# Designing an antibody Fv against a DUF3562 protein

The target is a DUF3562 domain-containing protein from Actinomycetes: MDRADEMRALTDVRARLQEHFPQLDADVVEAAVRLAHSELTGPVRDFVPVLVEHAARDRLAFAVRDDTGGGGPTPAAATDG

The starting Fv, its heavy (H:) and light (L:) chains each numbered sequentially: VH: EVQLVESGGGLIQPGGSLRLSCAASGLTLEDYGMHWVRQAPGKGLEWVSVLYTSGSPSYADSVKGRFTISRNNSKNTLYLQMNSLRAEDTAIYYCARFDTIALDSWGQGTLVTVSS VL: DIQMTQSPSSVSASVGDRVTITCRASQGIGRLVAWYQQKPGKAPQLLIYAASTLESGVPPRFSGSGSGTDFTLTITSLQPEDFASYYCQQAGKGPPRTFGGGTKVEIK

Predicted structure:
Amino acid sequence: MDRADEMRALTDVRARLQEHFPQLDADVVEAAVRLAHSELTGPVRDFVPVLVEHAARDRLAFAVRDDTGGGGPTPAAATDG
Amino acid sequence: EVQLVESGGGLIQPGGSLRLSCAASGLTLEDYGMHWVRQAPGKGLEWVSVLYTSGSPSYADSVKGRFTISRNNSKNTLYLQMNSLRAEDTAIYYCARFDTIALDSWGQGTLVTVSS
Amino acid sequence: DIQMTQSPSSVSASVGDRVTITCRASQGIGRLVAWYQQKPGKAPQLLIYAASTLESGVPPRFSGSGSGTDFTLTITSLQPEDFASYYCQQAGKGPPRTFGGGTKVEIK
């Protein structure tokens, strides 16, 4: 995989991640992909898009995780006015 | 070291225009979502605009139609064109870089005063 | 649009005190909260992103917690340099990237 093919594949990665995380703004998805990509320095490039997608997905999943999942919905939260 | 330096602020009458600049060093602006945030004297922070890496912008409702965010990649500089200025636009204007899920780098700000 | 309701608006505290600041989002935002510190006459600086992750160089006396709608910034042993204003922000759910109203931490 050459660099141009790698960059095209990363565009597809961003699009899939954006679709999977529709609540996230585009610059969050872009930053996660860029960070994951910048961390890959090995000589074998054929797996870069898959590794980037996996690492970026994990980062984004953490950012959206709601640990209050066992609790019921909170009433409208305008009590601190 | 990342540095963002705003300029172009000043005193202007209502209805006037100003263009703010944010010169960046230690980062390539086009690789990041870049934001403008303002702070009226004695008040809190107010988000104004973002320019995404794609070149697509978004704006707060209070400035939509009057302000335009842009960049010049060869000068590594972000801009905010502000038209039809109002007294409520008086603020310190900061540029900031978005990385991951926060504004991790900020400039020192430039003051815009809109007064008749 | 997501509203961020921050409290208290100010707190008077002594060096060594524990200070707790809260922020409530008008709808669930996961962990998409950032916290900023602003000293008088200075630009804001990032303290915490993703609700609980400290930015590089931030002292461990700062901590963040929460997810969903309710978020907390805690300073466990207030130091002289911590007298500042603090802001939460919904930082990733799309524009507008709304800030809380701020909390001024003042010396008692």

All structures and binding outcomes here are computed predictions, not laboratory measurements.

## Round 1

Problem: What does L:R31Y+L:L32E do in CDR-L1?

Solution: It ranks far lower than the starting design, which remains the current lead. L:Arg31 originally hydrogen-bonds to the target's backbone at Phe62, Ala63 and Arg65 and forms a salt bridge with Asp67, while L:Leu32 rests against the target's Leu24 and Ala63. The variant cannot be placed reliably. Putting a charge on that greasy patch may be costly, but neither swap is tested alone.

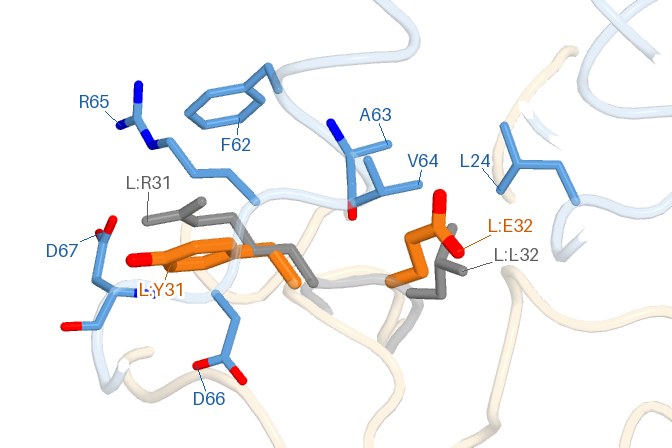
L:R31Y+L:L32E overlaid on the earlier pose near target Leu24 and Phe62 to Asp67, with old side chains gray, new ones orange and the target blue. Only one of the repeated predictions is pictured each time, with dashes for its possible hydrogen bonds; the discussion ignores those that don't recur across predictions.

## Round 2

Problem: How does H:Y52E fare in CDR-H2?

Solution: The ranking holds level, so the current lead stays. H:Tyr52 hydrogen-bonds to the target's Asp25 and leans on Asp27. Glutamate sits near three like charges, Asp25, Asp27 and Glu30, but finds Asp27's backbone, while L:Gly94 gains a hydrogen bond to Asp25. Those bonds may offset the repulsion.

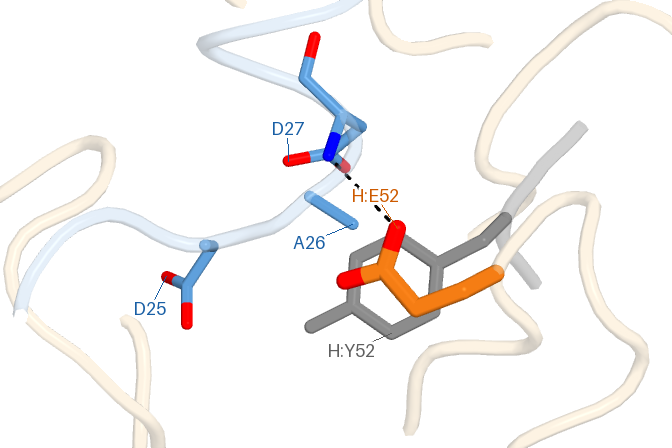
H:Y52E beside target Asp25, Ala26 and Asp27.

## Round 3

Problem: What follows from reversing a charge with L:R31D?

Solution: It ranks about the same and is set aside. Aspartate loses arginine's hydrogen bonds and salt bridge, keeping only contact with the target's Phe62. The Fv repositions, with H:Phe98 hydrogen-bonding through backbone to the target's Arg34 and H:Ile101 meeting Ala31 and Ala32, which may compensate.

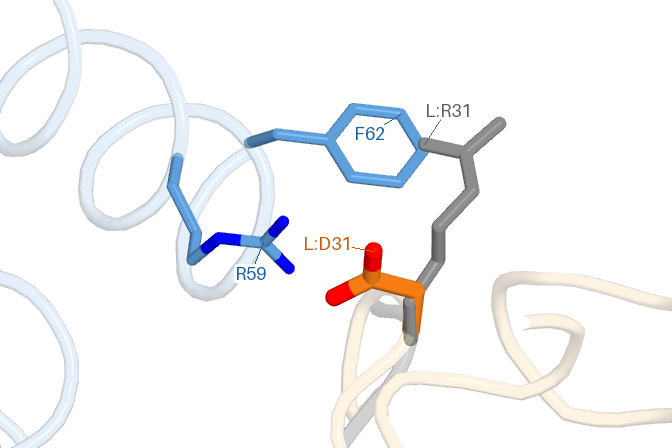
L:R31D near target Arg59 and Phe62, with the old binder overlaid on the new pose.

## Round 4

Problem: What does the larger hydrophobic side chain of L:L32F do?

Solution: The ranking scarcely moves, and leucine stays. Phenylalanine keeps the target's Leu24 and Ala63 and adds Val28, Leu60 and Val64. This nonpolar patch appears to have room for a ring, though wider coverage brings no predicted benefit.

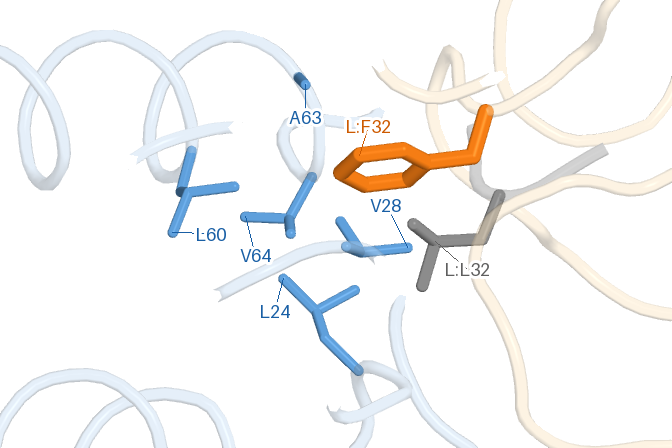
L:L32F among target Leu24, Val28, Leu60, Ala63 and Val64.

## Round 5

Problem: How does the neutral amide of L:R31N compare?

Solution: It ties with the current lead and is not kept. Of arginine's partners on the target, asparagine retains only Ala63. The Fv settles differently again, linking H:Phe98 to the target's Arg34 and H:Ile101 to Leu35. Arginine seems replaceable when other contacts can form.

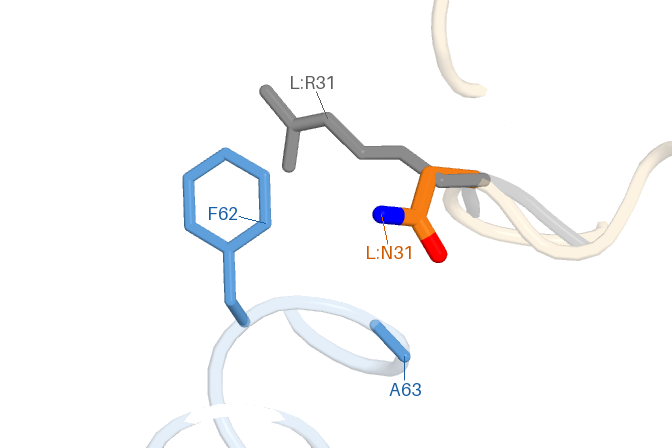
L:R31N near target Phe62 and Ala63, with the old binder overlaid on the new pose.

## Round 6

Problem: What happens when H:Y32T+H:Y52S shrinks tyrosines in CDR-H1 and CDR-H2?

Solution: The pair ranks lower and is dropped. H:Thr32 still meets the target's Arg34, as tyrosine did, but H:Ser52 loses the hydrogen bond to Asp25 and only grazes Asp27. Serine may be too short, although the two effects cannot be separated.

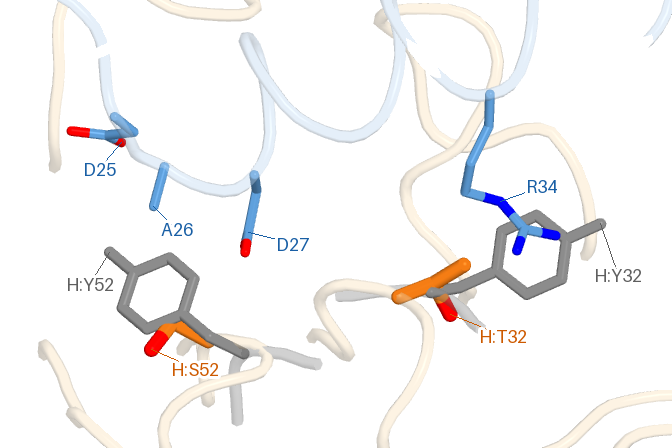
H:Y32T+H:Y52S with target Asp25, Ala26, Asp27 and Arg34.

## Round 7

Problem: What comes of adding a ring to CDR-L1 with L:G30Y?

Solution: The rank is essentially unchanged, so glycine stays. Where glycine skimmed the target's Ala63 to Arg65, tyrosine lies against Gln23 and Val64. The Fv moves and L:Leu32 loses Ala63, suggesting one contact is traded for another.

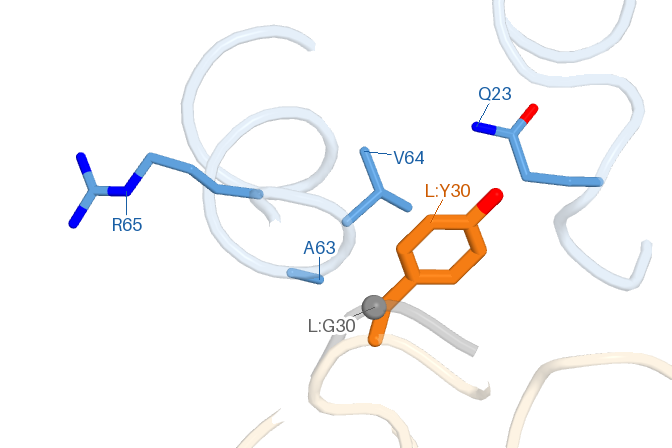
L:G30Y near target Gln23, Ala63, Val64 and Arg65.

## Round 8

Problem: What is the effect of L:K93M in CDR-L3?

Solution: It ranks higher and becomes the current lead. Lysine only brushed the target's Gln23, whereas methionine settles against it. Methionine offers similar reach without a charge, so it probably gives up surrounding water more easily to make that contact.

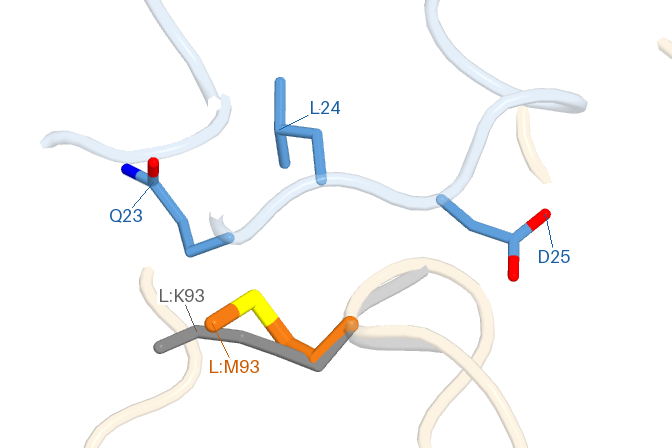
L:K93M beside target Gln23, Leu24 and Asp25.

## Round 9

Problem: Does H:T100V in CDR-H3 change anything?

Solution: It ranks level with the current lead, which keeps threonine. Valine trades a hydroxyl for a methyl at nearly the same size, and both residues make only glancing contact with the target's Ala31.

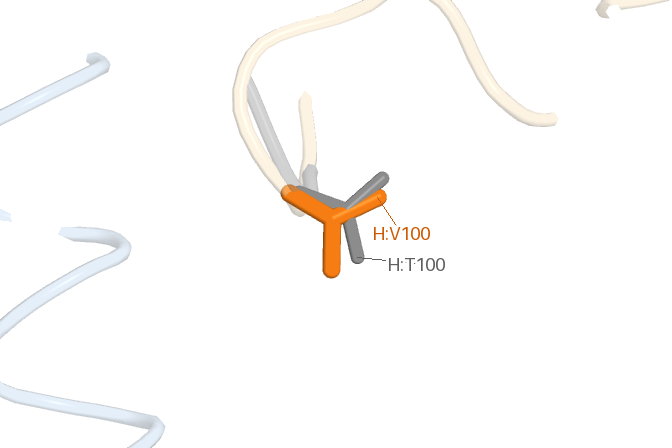
H:T100V, with no target residue close enough to draw.

## Round 10

Problem: How do two amides, H:Y52N+L:R31Q, perform together?

Solution: This variant ranks lower and goes no further. H:Asn52 keeps contact with the target's Asp27 but loses Asp25 and Ala26. L:Gln31 touches Phe62 without arginine's hydrogen bonds or salt bridge. L:Ser67, L:Gly92 and L:Met93 also lose contacts, while L:Tyr49 gains the target's Leu35. Each position tolerated other swaps singly, so loosening both may be too much.

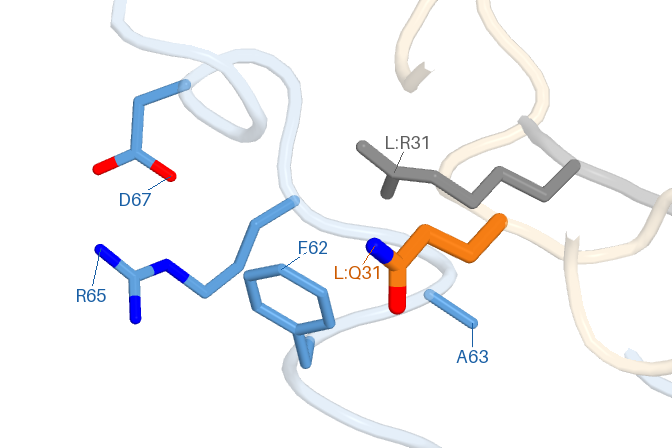
The L:R31Q swap near target Phe62, Ala63, Arg65 and Asp67.

## Round 11

Problem: What does H:I101Q, a polar swap in CDR-H3, bring?

Solution: The design ranks higher and takes over as the current lead. Isoleucine lightly touched the target's Val28; glutamine instead grazes Arg59 and Ala63, and L:Leu32 now reaches Val28. Removing a branched side chain may let leucine fit better, and glutamine may suit a partly exposed spot. Its own faint contacts explain little.

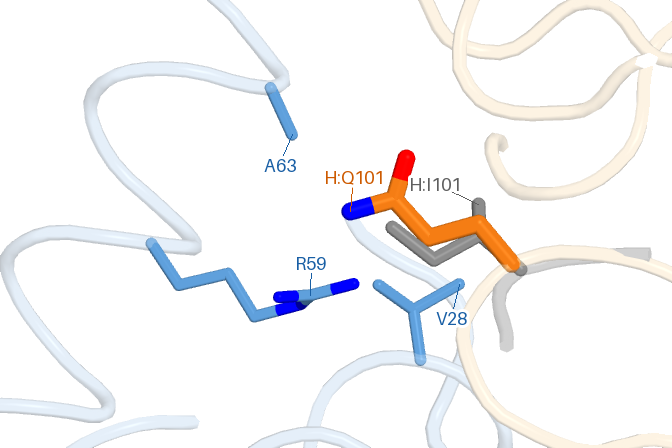
H:I101Q near target Val28, Arg59 and Ala63.

## Round 12

Problem: Where does H:D31H+L:G28W, in CDR-H1 and CDR-L1, land?

Solution: It ranks lower, leaving the current lead in place. H:His31 preserves aspartate's backbone hydrogen bond to the target's Arg34. L:Trp28 lies against Val64 and Asp66, where glycine only skimmed Gly72 and Pro73. However, L:Arg31 and L:Ser67 lose hydrogen bonds to the target's backbone, and L:Leu32 loses Val28. The bulky ring may displace its neighbors, though histidine could contribute.

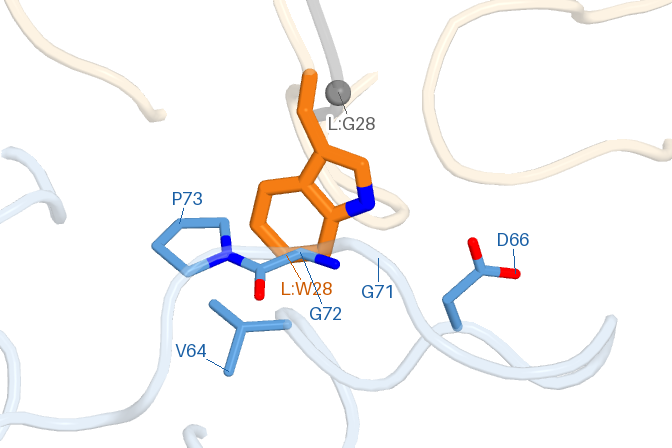
The L:G28W swap near target Val64, Asp66 and Gly71 to Pro73.

## Round 13

Problem: What do valines in both CDR3 loops, H:T100V+L:P95V, produce?

Solution: The combination ranks higher, and both swaps enter the current lead. As before the swaps, H:100 only brushes the target's Val28, Ala31 and Arg59, and L:95 its Asp25. The gains are nearby: L:Met93 adds the target's Leu24, and L:Arg97 fits against Asp27. Removing proline may let CDR-L3 adjust. H:T100V was neutral in an earlier design, but L:P95V is never tested alone, so the credit stays with the pair.

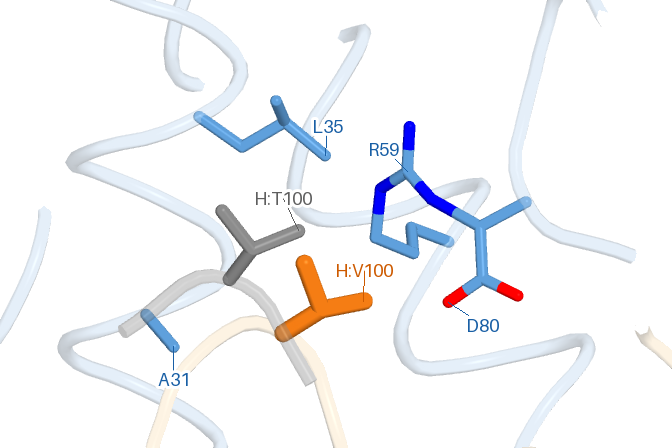
The H:T100V swap with target Ala31, Leu35, Arg59 and Asp80.

## Round 14

Problem: How does CDR-H1 respond to H:G33P?

Solution: The variant ranks far lower and is discarded. Proline presses against the target's Asp27, which glycine only skirted, and H:Thr53 gains a hydrogen bond to Glu30. Yet L:Leu32 loses Val28 and L:Arg97 loses its snug fit against Asp27. The rigid ring may crowd this aspartate or distort the loop.

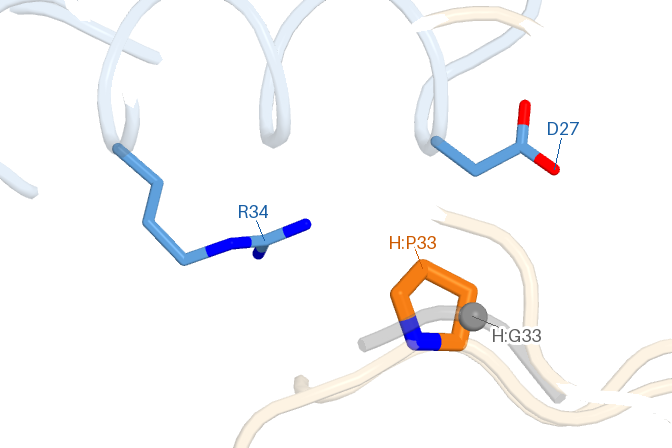
H:G33P near target Asp27 and Arg34.

## Round 15

Problem: Does H:T28N in CDR-H1 matter?

Solution: There is no appreciable change in rank, and threonine stays. Neither small polar residue keeps any lasting contact with the target, which fits the flat result.

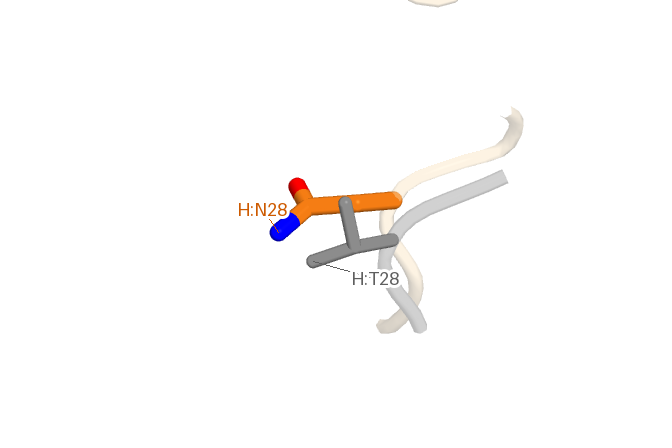
H:T28N, with no target residue within drawing range.

## Round 16

Problem: What happens when H:F98R puts a positive charge in CDR-H3?

Solution: It ranks far lower, and the current lead stands. Arginine keeps phenylalanine's contacts with the target's Asp27 and Val28 and adds a salt bridge to Asp27. H:Thr53, L:Met93 and L:Gly94 gain contacts too, but L:Leu32 loses Val28 and L:Arg97 again loses its close fit against Asp27. That aspartate already has a positive partner, so a second may be poor compensation for losing a nonpolar ring beside Val28.

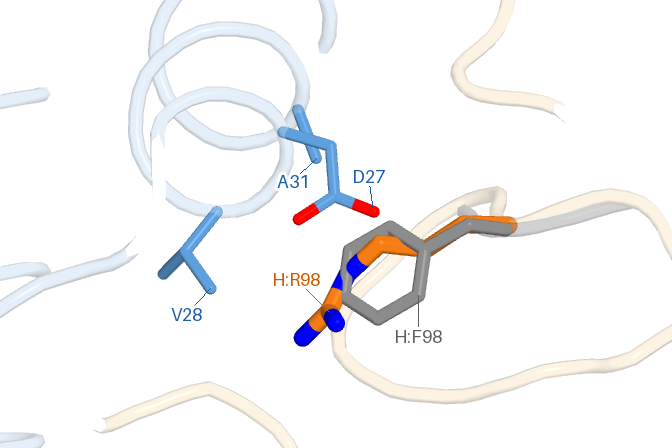
H:F98R beside target Asp27, Val28 and Ala31.

## What this target wants

The best design carries L:K93M+H:I101Q+H:T100V+L:P95V and ranks far higher than the start, with a confidently predicted interface.

Its sequence: VH: EVQLVESGGGLIQPGGSLRLSCAASGLTLEDYGMHWVRQAPGKGLEWVSVLYTSGSPSYADSVKGRFTISRNNSKNTLYLQMNSLRAEDTAIYYCARFDVQALDSWGQGTLVTVSS VL: DIQMTQSPSSVSASVGDRVTITCRASQGIGRLVAWYQQKPGKAPQLLIYAASTLESGVPPRFSGSGSGTDFTLTITSLQPEDFASYYCQQAGMGVPRTFGGGTKVEIK

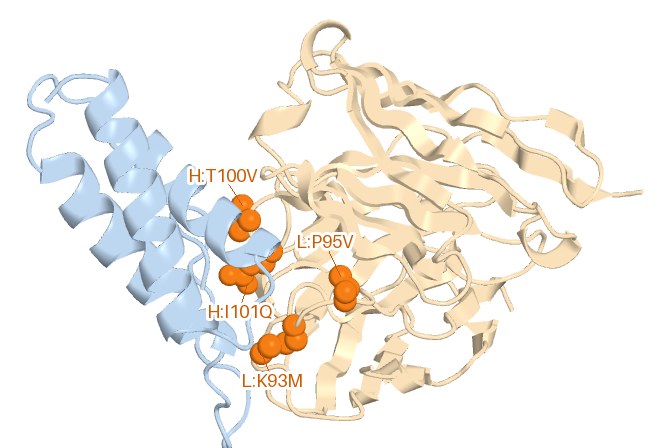
The final complex, target pale blue and binder pale orange, with changed side chains as orange spheres.

The predictions favor surrounding the target's Asp25 and Asp27 with polar partners: positive L:Arg97 for salt bridges, and H:His35, H:Tyr52 and the L:Gly92 backbone for hydrogen bonds. The target's Arg34 is met by acidic H:Asp99, the H:Tyr32 ring and the H:Asp31 backbone. L:Arg31 and L:Ser67 hydrogen-bond along the target's stretch from Phe62 to Asp67, though that arginine can be replaced by aspartate or asparagine.

Around the target's Gln23, Leu24, Val28 and Ala63, the predictions favor nonpolar side chains: phenylalanine at H:98, leucine or phenylalanine at L:32, and methionine at L:93. At the margins, they favor glutamine at H:101 and the paired valines at H:100 and L:95.

They argue against proline at H:33, arginine at H:98 and the paired swaps of rounds 1, 6, 10 and 12. A new contact appears to be worth little if it disturbs the existing fit around the target's Asp27 and Val28.